Side-chain replacements in a minibinder against a uracil-DNA glycosylase-like protein

The target was a uracil-DNA glycosylase-like domain-containing protein from Alphaproteobacteria.

Target sequence: MIVQGFDPIADSDARILILGSMPGIASLEANQYYGHPRNAFWRIMGDVYGAGLKRPYAERTTILKEQGVAVWDVLKLCHREGSLDSNIKDEVPNDFERFFAHHPHIQRVVLNGGKASSSFERYVAPVFQELVVRSAPSTSPAYAAIRYEAKCERWRDALTAV

Starting binder sequence: MREVLKMVYEAKSKQETIDILVEYLSDEDLYLMFEVGKHDGDLEDLSASGLRKMFENFVKWKERKENQ

The predicted pose of the binder on its target:
């Protein structure tokens, strides 16, 4: 099955870029970033920026853009079937050279979970070296090793700390 | 919990197993399962058999605690 990522949520004056790896099935079905009802992302955005689940999706994305926050994924395309050679052919990263050229004020990247971190390191980090890069605990409901409050604190730190 | 364990035994993939656990376990139960299983990564890091075993052990642990 071929999976295509979403267009970024971003204004040209964005200062922070949040990256996942690729949308999950619930997000694709909802046509919204982090669409699974138990994904912590929007709850965290609510606590940090006021862009939470009490608001319609379009309002949440508007608030993030007003706060200088962009949202995207490392991978543009993914297809999975068969052997390891198929994995190499199936992963296509997004064009970050073009993206950063159009968003020149981005100074910080926050990576949502381990897969986003490894994909960023493989495909993006070799090209861009003057960014503050922070990893944050996965917002996926499949990662529950730390409680929400600790997860949110780590996200707030990743979004704001120097 | 025994009903959810039956679903897990009948699951046909790792993804289906994870979907069942996320659907039917509360946030507190998921957290406790990680604690009992001593797993600090993502459920996706485990094999299907590893997931089943971790949940099976959690169900046994929880039943023992509730009966004491």
């Amino acid at each position: 099955m071929i999976v295509q990522g979403f267009d970024p949520i971003a204004d040209s004056d964005a200062r922070i870029l949040i990256l996942g790896s690729m949308p999950g099935i619930a997000s694709l079905e909802a046509n919204q970033y982090y669409g699974h009802p138990r994904n912590a992302f929007w709850r965290i955005m609510g606590d940090v920026y006021g862009a939470g689940l009490k608001r319609p999706y379009a309002e949440r994305t508007t608030i993030l853009k007003e706060q200088g926050v962009a949202v995207w994924d490392v991978l543009k395309l993914c297809h999975r079937e068969g052997s390891l050679d198929s994995n190499i052919k199936d992963e296509v990263p997004n064009d970050f050279e073009r993206f950063f050229a159009h968003h020149p004020h981005i100074q910080r990247v926050v990576l949502n979970g381990g897969k986003a971190s490894s994909s960023f390191e493989r495909y993006v980090a070799p090209v861009f070296q003057e960014l503050v890069v922070r990893s944050a605990p996965s917002t996926s409901p499949a990662y529950a090793a730390i409680r929400y409050e600790a997860k949110c604190e780590r996200w707030r730190d990743a979004l704001t700390a120097v | 919990m025994r009903e959810v364990l039956k679903m897990v035994y009948e699951a046909k993939s790792k993804q289906e197993t994870i979907d069942i656990l996320v659907e039917y376990l509360s946030d507190e139960d998921l957290y406790l399962m990680f604690e009992v299983g001593k797993h600090d990564g993502d459920l996706e890091d485990l094999s299907a058999s590893g997931l089943r075993k971790m949940f099976e052990n959690f169900v046994k642990w929880k039943e023992r605690k509730e009966n004491q």

All structures and binding outcomes here were predicted computationally, and none was measured in an experiment.

The first step, L30F+F34V, was predicted to weaken binding greatly. Both positions lay in the binder's third helix. Phe34 had rested against the target's Tyr143, Ala144 and Ala145, whereas valine only grazed Ala144, which the enlarged residue 30 now contacted. Binder Asp42 and Leu43 also lost their packing on target Ala142, and a new backbone hydrogen bond from binder Gly41 evidently did not compensate. Either replacement could have been responsible, and the starting design remained the parent sequence.

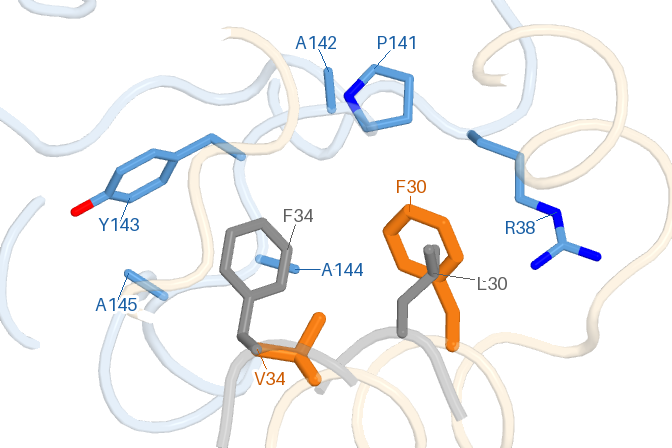
L30F+F34V near target Arg38 and Pro141 through Ala145, with old side chains in gray, new ones in orange and target residues in blue. Here and below, any dashes link polar atoms that lie close in one sampled model; some don't hold up in repeat predictions, and the text doesn't count them.

Modeling suggested that, upon T17I+F34V, the binder gained affinity. Residue 17, in the second helix, made no lasting target contact as threonine or isoleucine. Val34 packed against target Ala144, while binder Gln15 and Val22 gained packing on target Ser83 and Arg38, respectively. The credit could not be divided, but valine was evidently acceptable at 34, which cast suspicion on L30F in the previous step. Both replacements entered the parent sequence.

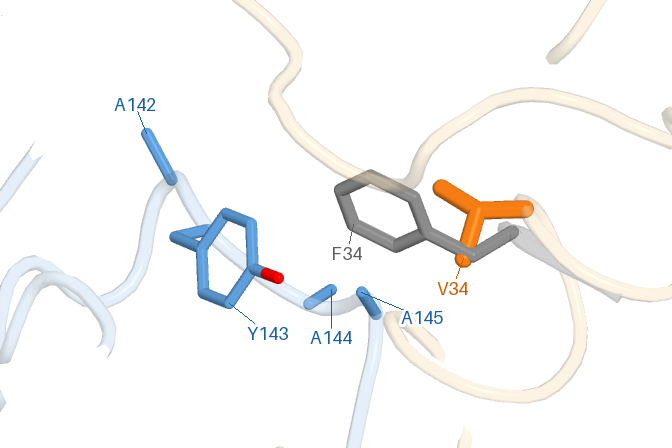
F34V beside target Ala142, Tyr143, Ala144 and Ala145.

With E35K introduced, what we saw was tighter predicted binding. Glu35, in the third helix, had no stable partner on the target, whereas lysine hydrogen-bonded to the backbone of target Ala145. Lysine can donate to a carbonyl oxygen and a charged glutamate cannot, which plausibly outweighed the loss of binder Gln15's packing on target Ser83. Lys35 was carried forward.

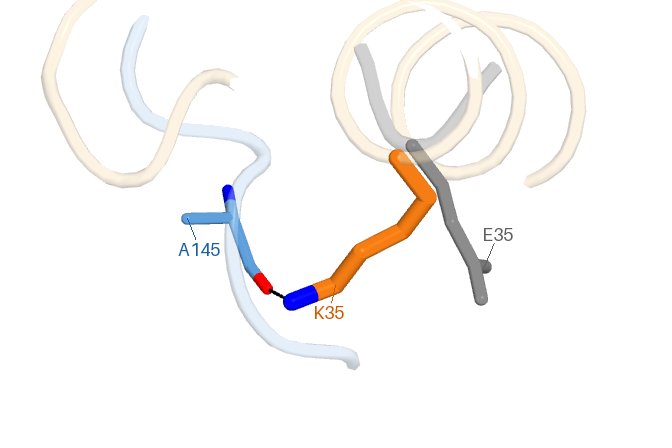
E35K next to target Ala145.

V34F+E44R weakened binding in the prediction. Phe34 recovered its old contacts with target Tyr143 through Ala145. In the loop after the binder's third helix, however, Glu44 had packed against target Leu84 and Asp85 and hydrogen-bonded to the backbone of Asp85 and Ser86, while arginine merely brushed Ser138, Ser140 and Ala142. Binder Lys14 and Gln15 lost contacts too. Glutamate's backbone bonds may have been worth its proximity to the acidic Asp85, although the paired change left this unproven. Neither replacement was kept.

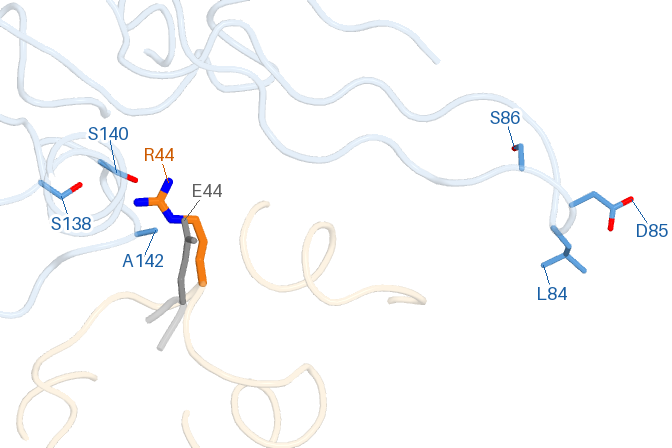
E44R with target Leu84, Asp85, Ser86, Ser138, Ser140 and Ala142.

Upon E23Y, the modeled binder retained about the same affinity. This second-helix position only skimmed target Arg38 with either side chain, so there was apparently little for glutamate to lose or tyrosine to gain. The parent sequence kept Glu23.

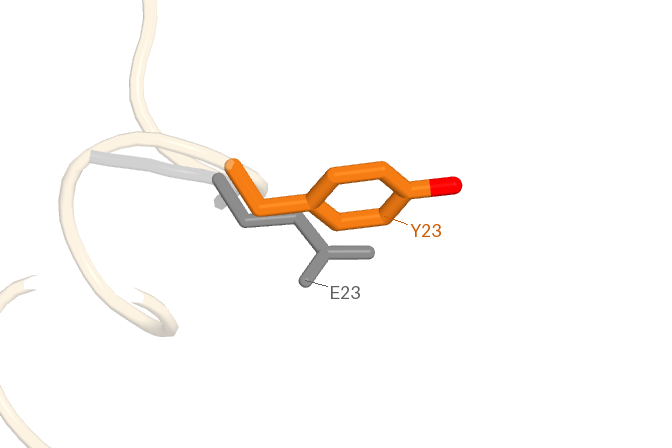
E23Y, with no target residue near enough to be drawn.

When D40E went in, predicted binding held steady. Both acids sat in the binder loop at the fringe of target Tyr143 and Ala145, and the extra methylene produced no firmer contact. Asp40 stayed.

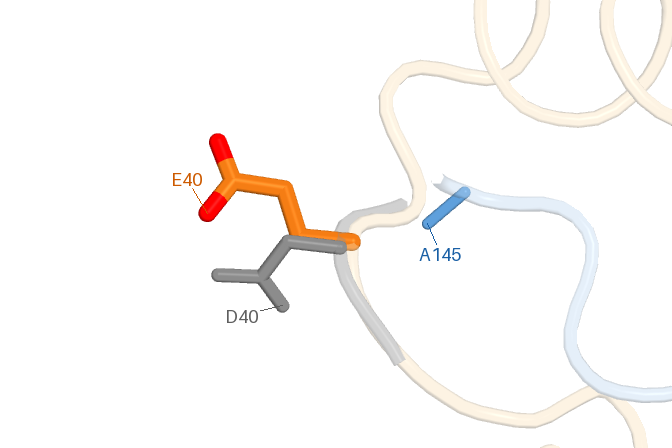
D40E near target Ala145.

Y31W left computed binding essentially unchanged. From the third helix, Tyr31 had lain across target Ala145, Ile146 and Arg147, and tryptophan kept Ile146 and Arg147. Binder Gly41 gained backbone hydrogen bonds with target Ala144 and Ala145, while binder Asp42 lost its packing on target Ala142. The gains and losses may have cancelled, and Tyr31 was retained.

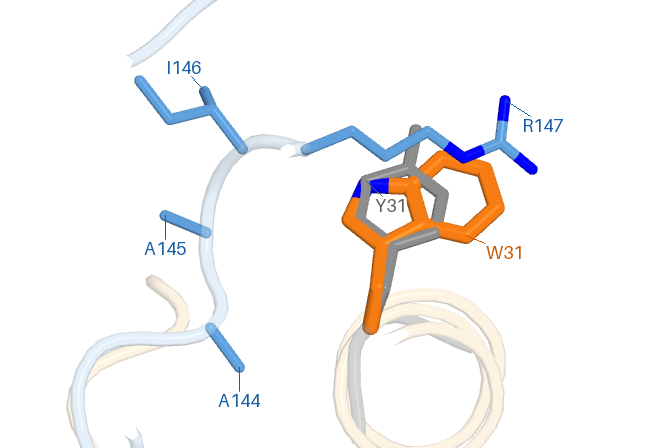
Y31W against target Ala144, Ala145, Ile146 and Arg147.

Modeling indicated that the binder lost affinity upon K14H+D27R. Residue 14, in the second helix, packed against target Leu84 as either lysine or histidine. Asp27, in the third helix, had formed a salt bridge with target Arg38, and arginine put a positive charge beside that same residue. Exchanging attraction for repulsion seemed the likelier cause, though the replacements were not tested separately. The parent sequence stood.

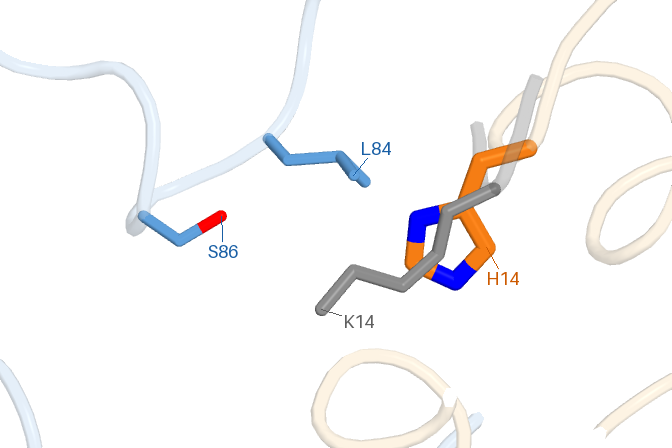
K14H beside target Leu84 and Ser86.

With I18L in place, the prediction showed steady binding. Either isomer reached target Leu84 from the second helix, suggesting that this hydrophobic contact was indifferent to where the side chain branched. Binder Glu44 lost its packing on target Asp85 at no evident cost. The replacement was not adopted.

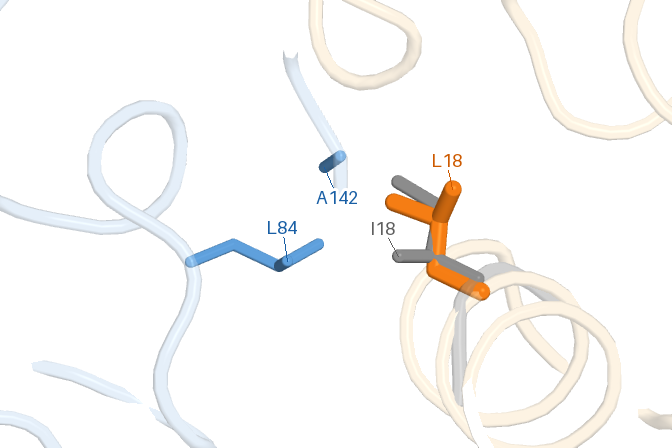
I18L with target Leu84 and Ala142.

L43G was predicted to weaken binding severely. Leu43, in the binder loop, had held target Ala142 through both packing and a backbone-to-backbone hydrogen bond, and glycine kept neither. The flanking Asp42 and Glu44 lost packing on target Ala142 and Leu84, respectively, and binder Gln15 lost its bond to target Ser83. Since glycine could in principle make the same backbone bond, the leucine side chain probably served to hold the loop in position. Leu43 stayed.

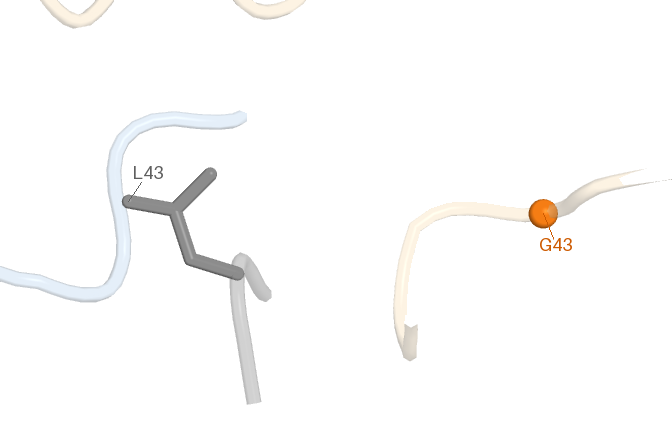
L43G, with the old binder laid onto the new pose and no target residue close enough to be drawn.

The models suggested a gain in affinity upon D42M. Aspartate at this loop position had touched target Ala142 and Tyr143, and methionine kept both while extending to Ser138. A long, flexible, nonpolar side chain probably suited the methyl group and aromatic ring there better than a carboxylate, which is costly to strip of water. Met42 joined the parent sequence.

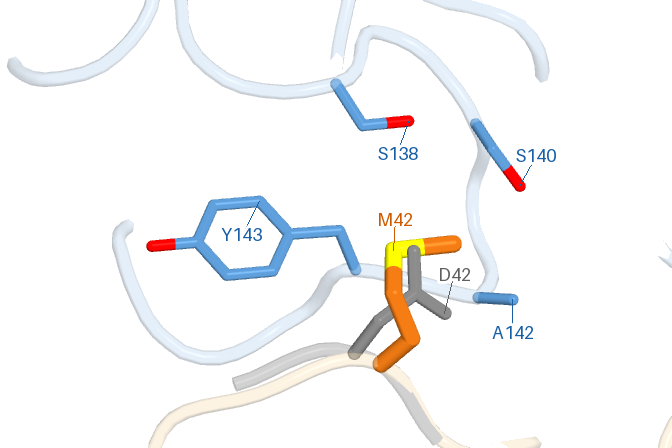
D42M among target Ser138, Ser140, Ala142 and Tyr143.

Once Q15M+L30F was introduced, we saw far looser predicted binding. Gln15, in the second helix, had packed against target Gly82 and Leu84 and hydrogen-bonded to the backbone of Ser83 and Leu84. Methionine, lacking the amide, made no persistent contact. Phe30 again pressed on target Ala144, which leucine had scarcely reached, and binder Val22 lost its packing on target Arg38. The missing hydrogen bonds, the added bulk or both could explain the drop, and the pair was discarded.

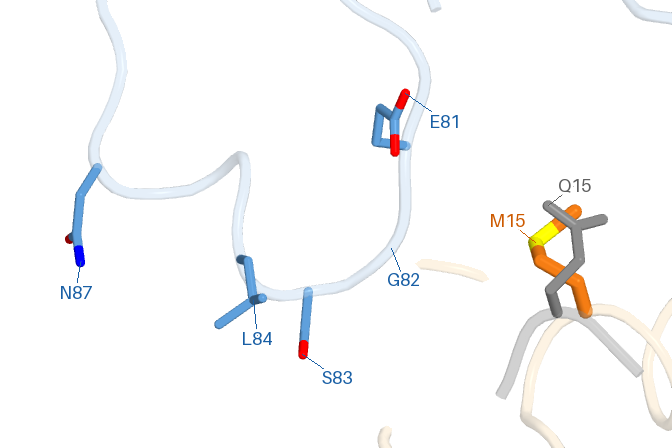
Q15M by target Glu81, Gly82, Ser83, Leu84 and Asn87.

Q15E left predicted binding about where it was. Glutamate, nearly the same shape as glutamine, preserved the packing on target Gly82 and Leu84 and the bond to the Ser83 backbone. The bond to the Leu84 backbone disappeared and thus seemed dispensable here. The parent sequence kept Gln15.

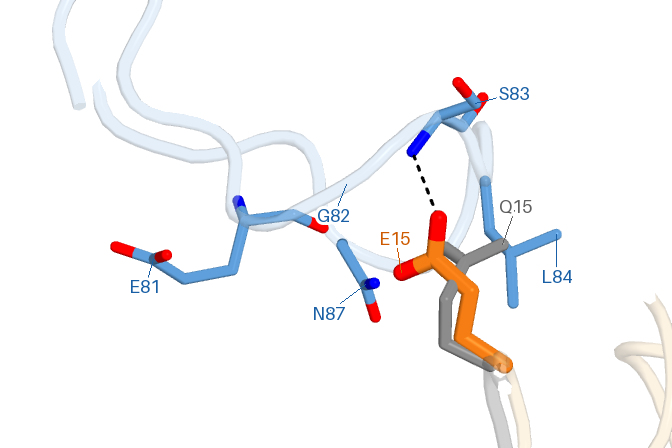
Q15E by target Glu81 through Leu84 and Asn87.

Modeling suggested that the binder retained its affinity upon I18V. The shorter valine gave up the packing on target Leu84 and made only glancing contact with Ala142. Together with I18L, this implied that residue 18 contributed little, perhaps because binder Lys14, Gln15 and Glu44 also covered Leu84. Ile18 remained.

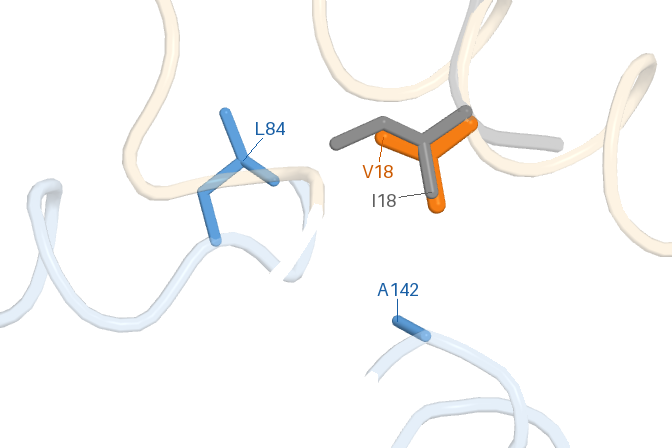
I18V with target Leu84 and Ala142.

On introducing K35Q, we saw no real change in computed binding. Glutamine hydrogen-bonded to the backbone of target Ala145 as lysine had. The earlier gain at 35 therefore seemed to come from supplying a donor, or removing the acid, more than from positive charge. Lys35 was retained.

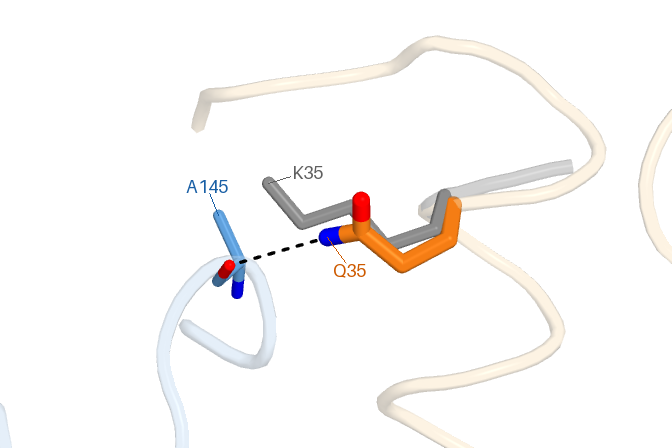
K35Q next to target Ala145.

D27W weakened the predicted binding. Tryptophan lay against target Arg38 and Pro141, but the salt bridge to Arg38 was gone, as was binder Val22's packing on that arginine. Aromatic contact was apparently a poor substitute for the charge pair, in line with the suspicion about D27R. Asp27 stayed.

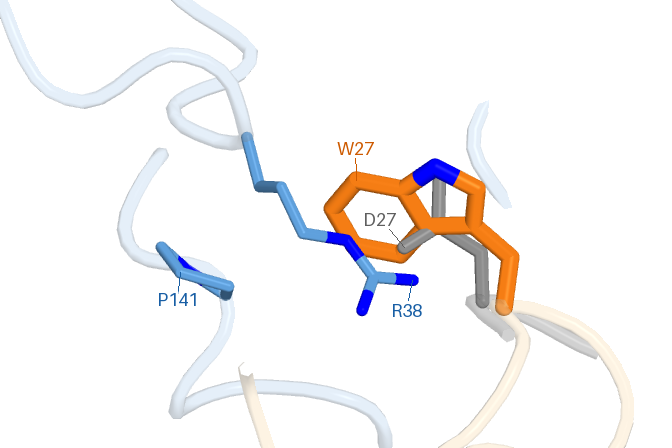
D27W against target Arg38 and Pro141.

Upon V22I+H39F, modeled affinity was about the same. Ile22, in the second helix, kept valine's backbone hydrogen bond to target Arg38 and its packing on Arg38 and Pro141, and also reached Ala142. Residue 39, in the binder loop, hardly met target Ala145 with either ring. The added contact brought no evident benefit to the pair, and the parent sequence was unchanged.

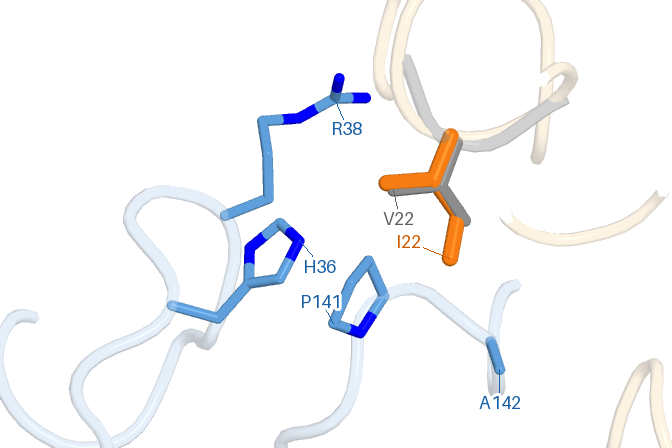
V22I among target His36, Arg38, Pro141 and Ala142.

The best design overall carried T17I+F34V+E35K+D42M and was predicted to bind far better than the starting one.

Final binder sequence: MREVLKMVYEAKSKQEIIDILVEYLSDEDLYLMVKVGKHDGMLEDLSASGLRKMFENFVKWKERKENQ

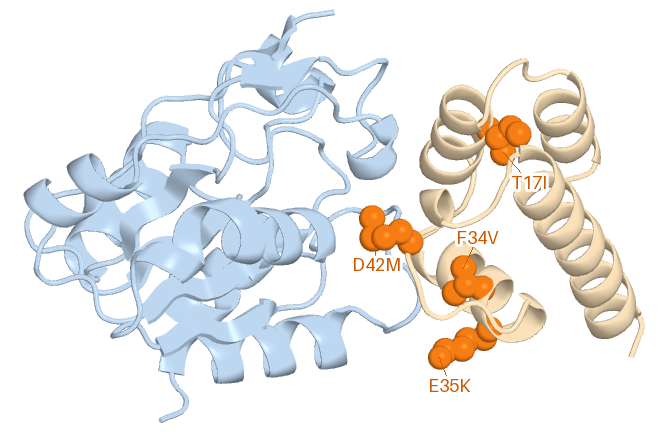
The whole final complex, with the target in pale blue, the binder in pale orange and side chains that differ from the start as orange spheres.

Taken together, the predictions favored a binder that gripped the target loop from Ser138 to Arg147 with nonpolar packing and hydrogen bonds to its backbone. The clearest preferences there were for leucine over glycine at binder position 43, methionine over aspartate at 42, and a donor such as lysine or glutamine at 35. Either tyrosine or tryptophan served at 31. Valine appeared preferable to phenylalanine at 34, but neither it nor Ile17 was tested alone. Binder Glu28 paired with target Arg147 and was never varied.

At target Arg38, the predictions favored an acid at binder position 27, accompanied by backbone hydrogen bonds from binder Leu25 and from valine or isoleucine at 22. Along target Gly82 to Ser86, they appeared to favor side chains able to accept hydrogen bonds from the backbone, namely glutamine or glutamate at binder position 15 and glutamate at 44.

The replacements to avoid, on these predictions, were glycine at 43 and tryptophan at 27, and probably also arginine at 27 or 44, methionine at 15 and phenylalanine at 30, which were seen only in paired changes. The replacements tried at 18, 23, 39 and 40 made little difference to predicted binding.